# Side-chain swaps in a nanobody against a phosphatidylinositol kinase

The target was a phosphatidylinositol kinase from an Acidimicrobiia bacterium, possibly a single domain of it.

Target sequence: MVTTSDRDLSDGRVELTEIIGEFVSASNLTVLAIDAAGAKWVYKAERAMTELWDFDARTLPRREVAAFVLSEALGLDLIPLTALATGPLGPGSAQRFVEVDEAFDPRPLFVPEVSDALWPLAVLDILSNNADRKLGHLLSEREKLWAIDNGLTFHPEPKLRTVLWGLAGRRVPDQLLKAVASVEAQLGSGLDQELLRLIDKTSVAALRNRAQNLLTTGVHPLPPIDRPAMPWPVW

Starting nanobody (the binder), numbered sequentially like the target: QVQLQESGGGLVQPGGSLRLSCAASGSDYPFPIMGWYRQAPGKQRELVAAILAVGVSSYADSVKGRFTISRDNAKNTVYLQMNSLKPEDTAVYYCTADDFREVKDYWGQGTQVTVSS

Backbone model:
Amino acid sequence: MVTTSDRDLSDGRVELTEIIGEFVSASNLTVLAIDAAGAKWVYKAERAMTELWDFDARTLPRREVAAFVLSEALGLDLIPLTALATGPLGPGSAQRFVEVDEAFDPRPLFVPEVSDALWPLAVLDILSNNADRKLGHLLSEREKLWAIDNGLTFHPEPKLRTVLWGLAGRRVPDQLLKAVASVEAQLGSGLDQELLRLIDKTSVAALRNRAQNLLTTGVHPLPPIDRPAMPWPVW
Amino acid sequence: QVQLQESGGGLVQPGGSLRLSCAASGSDYPFPIMGWYRQAPGKQRELVAAILAVGVSSYADSVKGRFTISRDNAKNTVYLQMNSLKPEDTAVYYCTADDFREVKDYWGQGTQVTVSS
């Protein structure tokens, strides 16, 4: 398996040369593109994003990259390699194309209770304040779970909307709390600088506050009662 | 085996209320998602409301503030309280349950709701 993360992405940018396909999307143009080496990327261009009521559409590709940075800082390896990109549709993001296992369905991971295997995803979503965690965002590649579509993230106000509420009120595994503590510390010593290239100062401050709150409680938050808590649709 | 049975439909005047019920039989655990779809004549079936086993719910924009979904996990039953009914709510309402264990979804036969003066 050849990875592009260690060679061509040390500066955090992918140069895409050709669009070779398009993903059907209800809200945003998303294309399959290749770089000069022929590696495949999922390309989301800033100018092709649809305006949303609570997110600046032009920031959505940078939020995808910020979610990847957070996943790596947590040591989760949950988000396929994602970087800023340039290409035929202008600036945006590129995410490594995942070769999905065709038979995979995430639904058995939720019964009889939500699987402990989903805790890393839940922690990522809590910290990133993910506003749109759907069942279809889980992919499997040779039995490795990946999470995709992380653009509705890092809003400074509480926006968590998820299918993972079965974990609400349960204690976060200690290993993940240690990872959260490491990220909270790094947000004072370099990770904040890296994220500020992608998301604004209030969003980074809010991320740090969410990390501190999760460390204080040690448990998955309860669903809110005064705002939407579930993605629509849940699939 | 799994069977979904709706009840509570009928004819009602605009501004009125109805309460739909749907009992699931043949399962030994609460379904992770239950919900209600509706289909008006000549239109596609549309999701009206859905509810997770933990009680978190969501609604189509057209019914927010008027409809309330709830469930009783011990009875594996889902309810739809429909208030301030409008003629455009006229449809066949279908109960659904998503069986994550069997990776299947189940549908009731539907119950007619008619809102007419």

Every structure here, and every verdict on whether a swap raised, lowered or preserved binding, came from computation rather than measurement.

## Step 1: Y59M+V103Y

With Y59M+V103Y, the binder's predicted association with the target deteriorated. In CDR2, Y59 had only grazed target W232, while V103 in CDR3 had rested on target D105 and P108. Tyrosine may have been too bulky there, but the variant could not be placed reliably. The starting design remained the current lead.

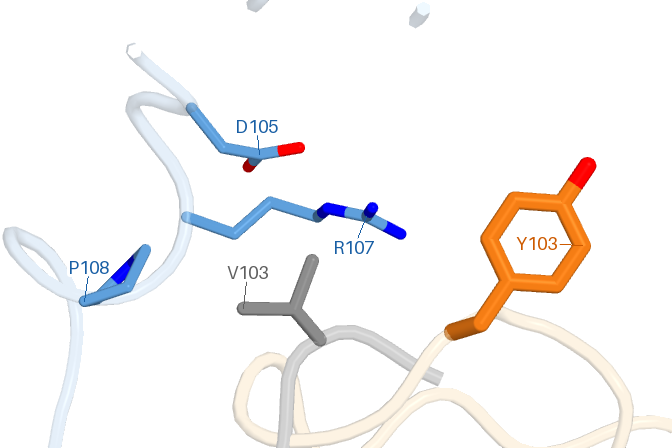
V103Y overlaid on the earlier pose near target D105, R107 and P108, with the old side chain gray, the new one orange and target residues blue. Each close-up shows one of several predicted models, with close polar atoms joined by dashes; the discussion ignores those that don't recur across predictions.

## Step 2: D98T+V103T

After D98T+V103T, the computed affinity was lower, and both swaps were dropped. D98 in CDR3 had formed a salt bridge with target R107 and a hydrogen bond to target W235. Threonine removed the charge that the bridge required and also made position 103 more polar. No dependable model emerged to show which mattered.

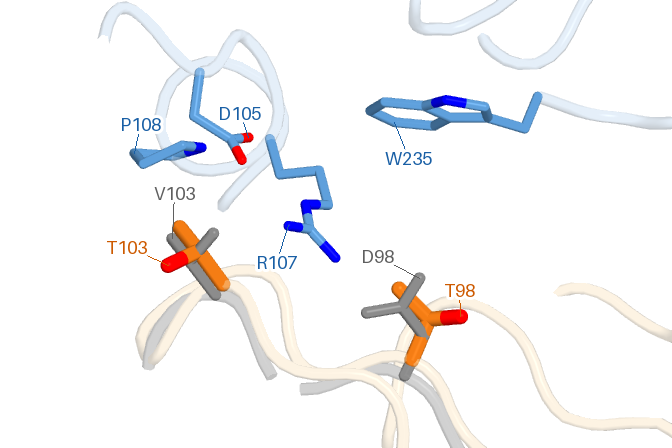
D98T and V103T with target D105, R107, P108 and W235.

## Step 3: I33A+S58T+R101W

Carrying I33A+S58T+R101W, the binder was predicted to bind far worse, so the current lead stood. I33 in CDR1 had lain against target V234 and W235, S58 in CDR2 against M230 and W232, and R101 in CDR3 had brushed V111. Alanine probably gave up useful hydrophobic contact, though the new complex was too uncertain to tell.

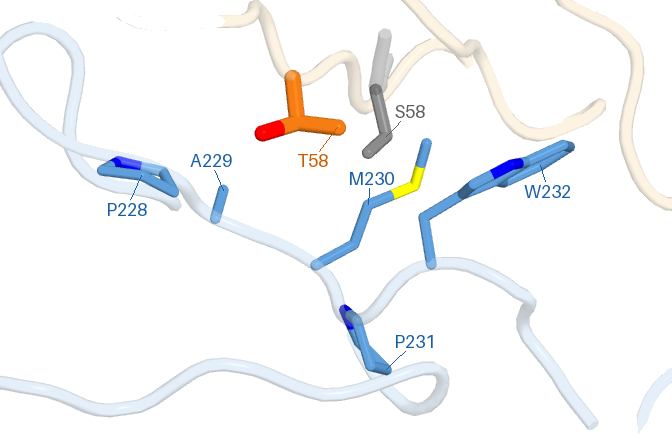
S58T beside target residues P228 to W232.

## Step 4: S57A+S58N+K104S

For S57A+S58N+K104S, the prediction was improved binding, and the variant became the current lead. N58 kept serine's contacts with target M230 and W232 and added a hydrogen bond to the M230 backbone, plausibly because its amide reached farther. A57 skimmed M230 as serine had, and S104 in CDR3 grazed target W235, where lysine had made no lasting contact.

The pose also shifted. Binder P32 gained target R107 and F110, and I33 gained L135, while binder D98 lost its hydrogen bond to W235. The benefit therefore could not be assigned to one swap.

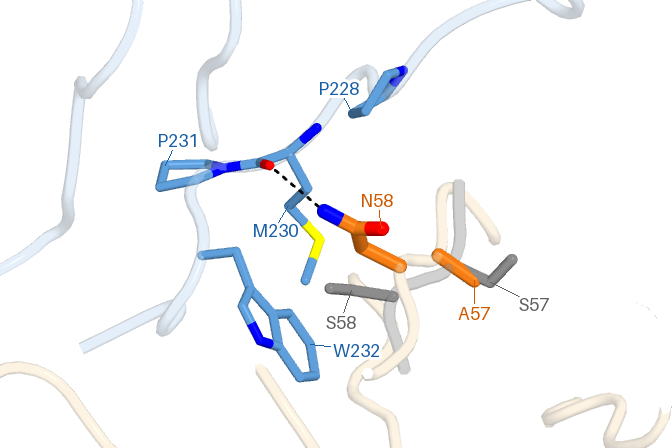
S58N and S57A near target P228, M230, P231 and W232.

## Step 5: D98Q+E102M

With D98Q+E102M, the modelled association weakened sharply, and the variant was discarded. In the current lead, D98 lay against target R107, and its CDR3 neighbor E102 only skirted target S25, A26 and W235. Removing both negative charges may have cost attraction to the arginine, but no trustworthy pose was available to check this.

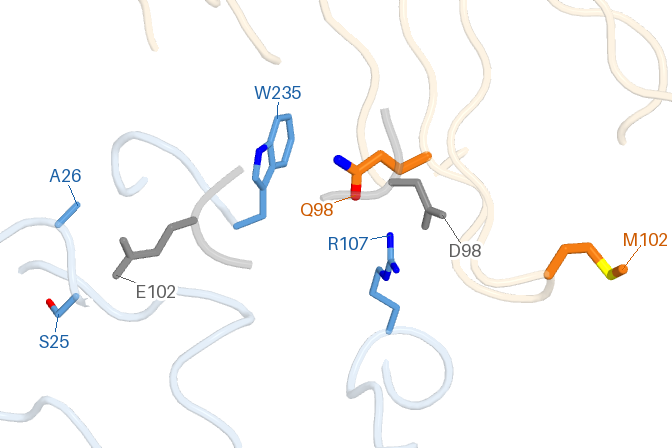
D98Q and E102M with target S25, A26, R107 and W235.

## Step 6: I33G+A50E+S104Y

After I33G+A50E+S104Y, the expected affinity was much lower, and none was kept. I33 had contacted target L135, V234 and W235, A50 in CDR2 had sat on V234, and S104 had been marginal. The variant's position was unresolved, but glycine stripped away a hydrophobic side chain and glutamate put a charge beside a nonpolar surface, both likely to be costly.

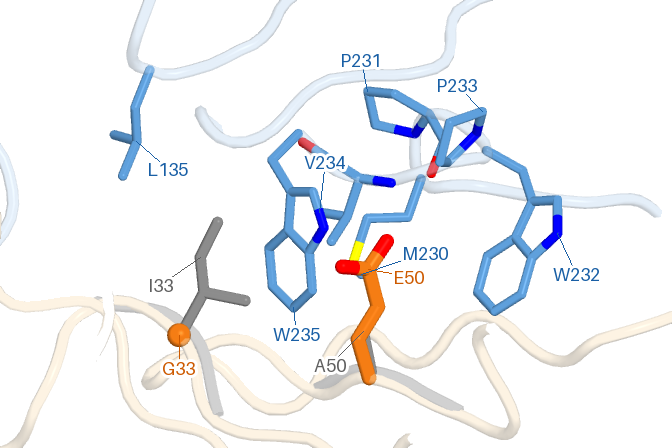
A50E and I33G overlaid on the earlier pose, near target L135 and M230 to W235.

## Step 7: Y59V+D98Y

With Y59V+D98Y in place, the model suggested that the binder held the target far less well, leaving the current lead unchanged. V59 grazed target W232 just as tyrosine had. Y98, however, leaned on target W235 rather than R107, and the binder's framework Y37 lost a hydrogen bond to W235. An aromatic contact apparently made a poor substitute for an acid beside the arginine.

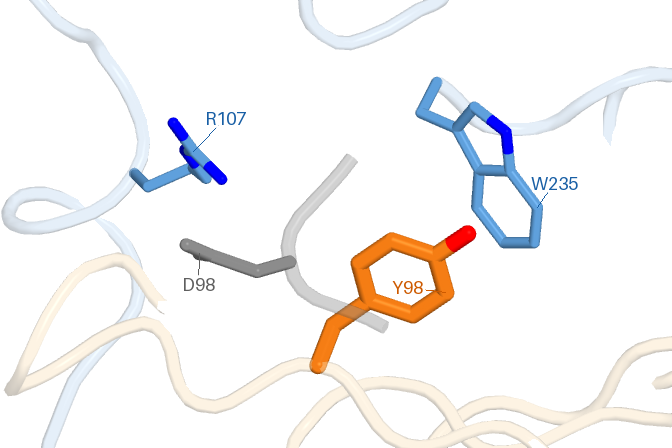
D98Y with target R107 and W235.

## Step 8: N58S+S104K

The computed consequence of N58S+S104K was worse binding, so N58 and S104 stayed. Serine still touched target M230 and W232 but lacked the backbone hydrogen bond, and K104 only brushed target R107. The contacts that binder P32 and I33 had gained in step 4 also disappeared, although V56 and F100 picked up others. Because A57 remained, it was probably not enough to explain that earlier gain.

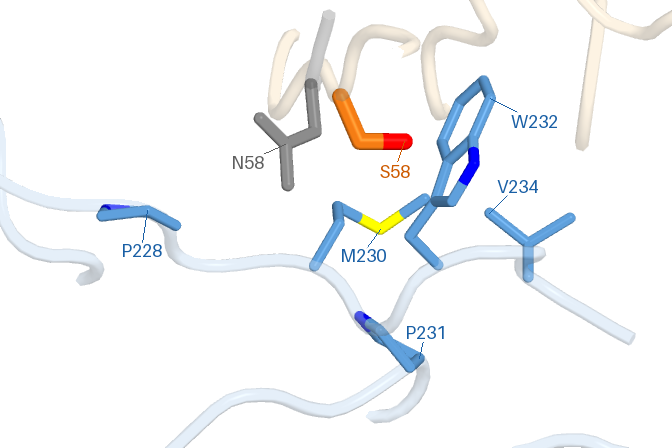
N58S near target P228, M230, P231, W232 and V234.

## Step 9: V56W+S104P

With V56W+S104P, the predicted association deteriorated greatly, and the pair was rejected. V56 in CDR2 had nestled against target W165 and P223, while S104 had scarcely met W235. Tryptophan could have crowded the first site, or proline could have distorted CDR3. The modelling gave no clear arrangement to distinguish these possibilities.

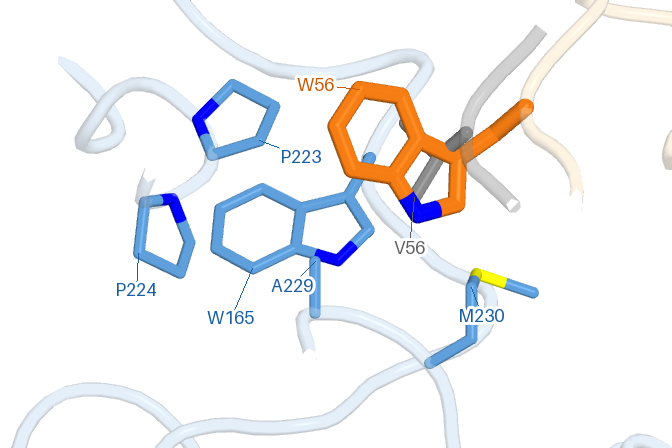
V56W among target W165, P223, P224, A229 and M230.

## Step 10: L52M+V103S

After L52M+V103S, the computed affinity was higher, making this the current lead. M52 in CDR2 kept leucine's partners, target V163, W165 and M230, and its flexible chain may have fitted them more comfortably. V103 had by then only grazed target W235, whereas S103 rested on target D105 and hydrogen-bonded through its backbone to R107.

Valine has the same backbone groups, so any help from serine was probably a matter of positioning the loop. Indeed the pose moved: binder I33 and A50 gained target M230, while P32 left R107 and F110.

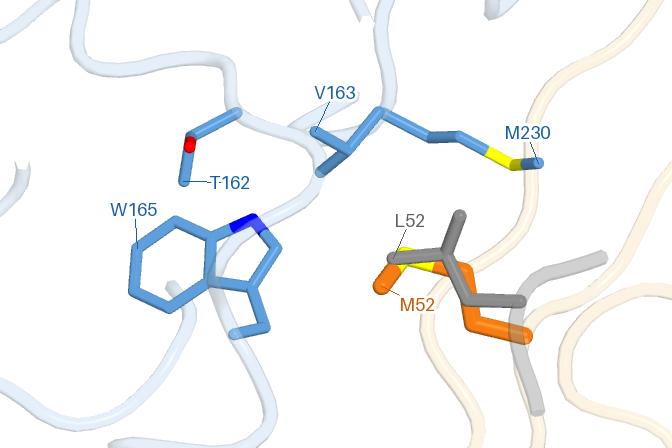
L52M among target T162, V163, W165 and M230.

## Step 11: P32V+F100I

Bearing P32V+F100I, the binder was expected to bind less well, and the swaps were set aside. V32 in CDR1 reached target F110 and L135, where proline had lacked a stable partner. In CDR3, I100 kept target L135 but traded phenylalanine's R107 and F110 for D105 and P106. The shifted binder lost both the D98 salt bridge and the N58 hydrogen bond, which likely outweighed the new packing.

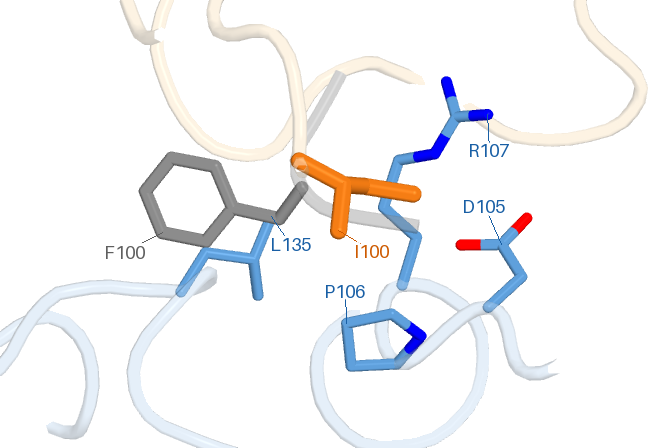
F100I with the old binder overlaid on the new pose, near target D105, P106, R107 and L135.

## Step 12: A57S+N58S+S103V

For A57S+N58S+S103V, the forecast was weaker binding, and the current lead was retained. Position 57 remained on the fringe of target M230. S58 kept its packing but lost the hydrogen bond to M230, and V103 touched target D105, R107 and P108 without the backbone hydrogen bond to R107. Packing alone seemed not to replace these polar links.

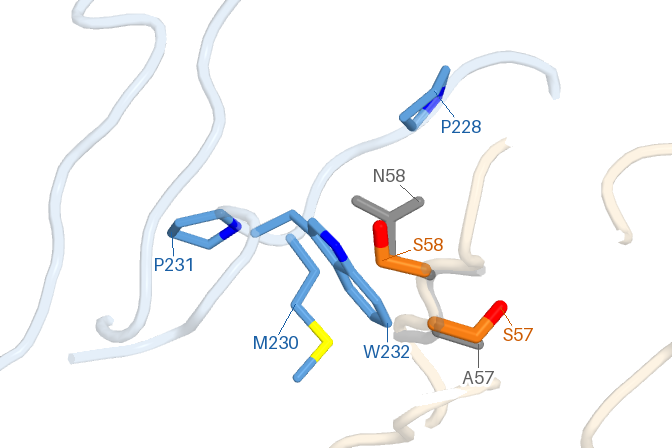
N58S and A57S near target P228, M230, P231 and W232.

## Step 13: P32D+I33L

With P32D+I33L, the modelled association improved, and this variant took over as the current lead. D32 lightly touched target V111 and P112, where proline had had no regular contact, and L33 met target M230 and V234 just as isoleucine had. Binder A50 lost M230, and the binder's own D105 lost a salt bridge to target R107. These contacts did not explain the gain.

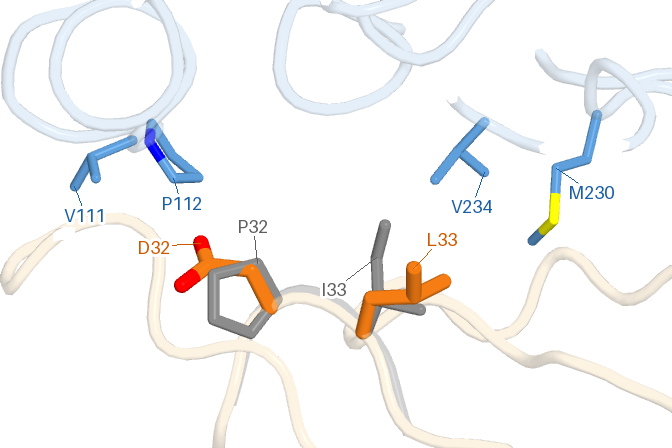
I33L and P32D with target V111, P112, M230 and V234.

## Step 14: D98E+F100Q

After D98E+F100Q, the predicted affinity was far lower, and neither was adopted. D98 had paired with target R107, and F100 had lain against R107, F110 and L135. Glutamate preserved the charge but lengthened the side chain, while glutamine replaced a hydrophobic ring with an amide. Either could have disturbed the site, and no convincing pose resulted.

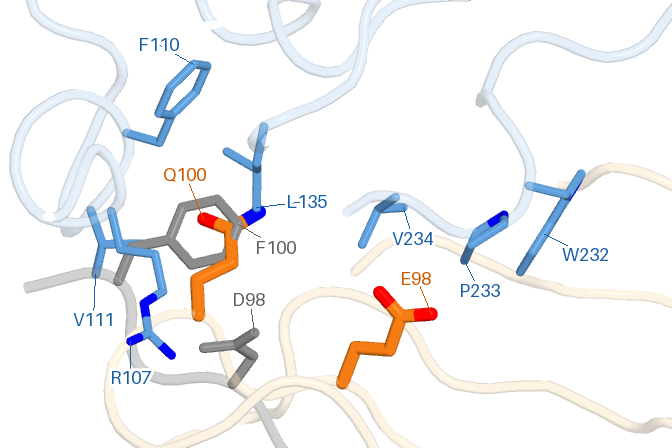
F100Q and D98E near target R107, F110, V111, L135 and W232 to V234.

## Step 15: N58T+S104D

With N58T+S104D present, the binder plausibly bound worse, going by the prediction, so the current lead stayed. Threonine kept the contacts with target M230 and W232 but, like serine, missed the backbone hydrogen bond. Binder L33 also lost M230. Despite its negative charge, D104 only brushed target R107, as serine had, and so appeared to offer little in return.

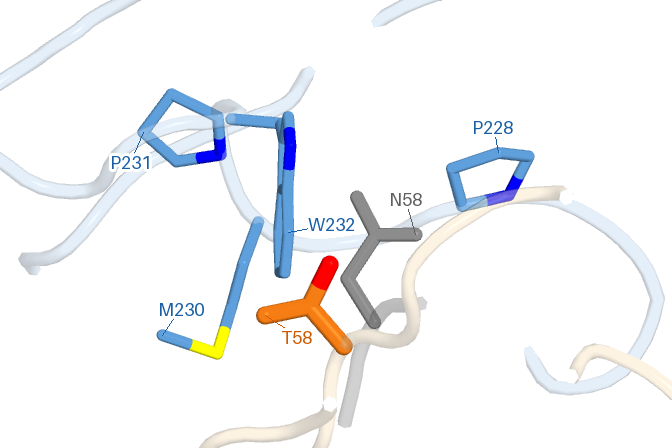
N58T beside target P228, M230, P231 and W232.

## Step 16: F100Y+D105S

The computed consequence of F100Y+D105S was that binding roughly held, and the current lead was not replaced. Y100 kept phenylalanine's contacts with target R107, F110 and L135, suggesting that the site tolerated a hydroxyl on the ring. Binder position 105 in CDR3 grazed R107 before and after. The D98 salt bridge and S103's contact with target D105 disappeared without an evident net penalty.

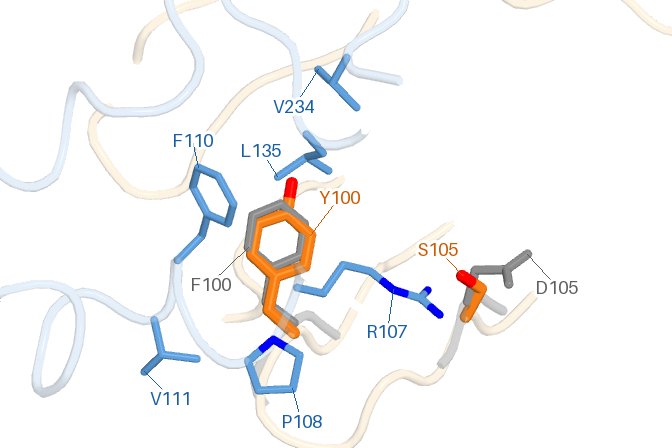
F100Y and D105S near target R107, P108, F110, V111, L135 and V234.

## Step 17: A57W+F100E

With A57W+F100E, the predicted association fell steeply, and the swaps were abandoned. A57 had only skimmed target M230, whereas F100 had covered R107, F110 and L135. Glutamate might have suited the arginine but probably not its hydrophobic neighbors, and tryptophan added considerable bulk at 57. The variant could not be located on the target with any certainty.

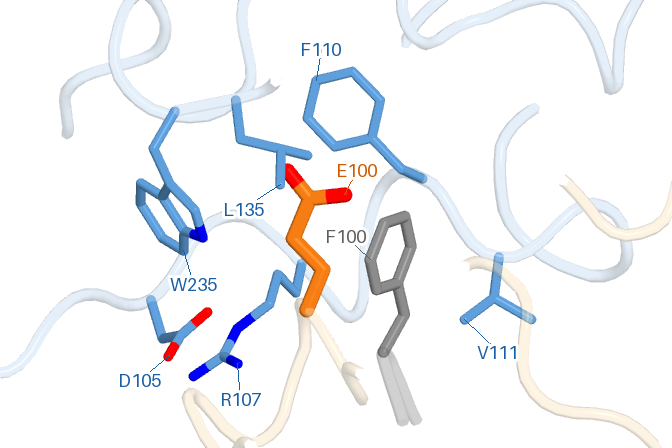
F100E overlaid on the earlier pose, near target D105, R107, F110, V111, L135 and W235.

## The resulting design and the target's preferences

The best design overall came from step 13 and carried P32D+I33L+L52M+S57A+S58N+V103S+K104S. It was predicted to bind far better than the starting nanobody, with a confidently modelled interface.

Final sequence: QVQLQESGGGLVQPGGSLRLSCAASGSDYPFDLMGWYRQAPGKQRELVAAIMAVGVANYADSVKGRFTISRDNAKNTVYLQMNSLKPEDTAVYYCTADDFRESSDYWGQGTQVTVSS

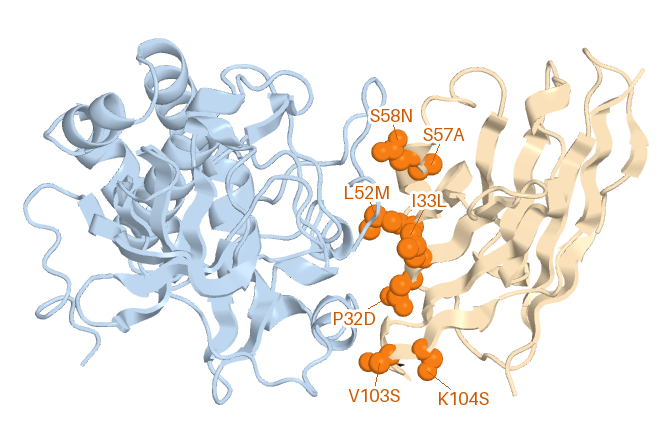
The whole final complex, with the target pale blue, the binder pale orange and side chains that differ from the start as orange spheres.

Against the target's hydrophobic loop from M230 to V234 and the nearby V163, W165 and P223, the predictions favored medium-sized nonpolar side chains: binder L33, framework L47, M52 and V56. They also favored asparagine at binder position 58, which hydrogen-bonded to the M230 backbone where serine and threonine did not.

Around target R107, they favored aspartate at binder position 98, although its salt bridge was not present in every well-performing model. Position 100 did best with an aromatic ring, phenylalanine or tyrosine, against target R107, F110 and L135. A small serine at 103 accompanied a backbone hydrogen bond to R107, and binder R101 completed the interface by resting on target V111 and pairing with E113.

The predictions argued against shrinking binder position 33, putting tryptophan at 56 or 57, placing an acid at 50, replacing D98, or removing the ring at 100. Since every swap was tested alongside others, these preferences remained inferences, best supported where the pattern recurred, at 58, 98 and 100.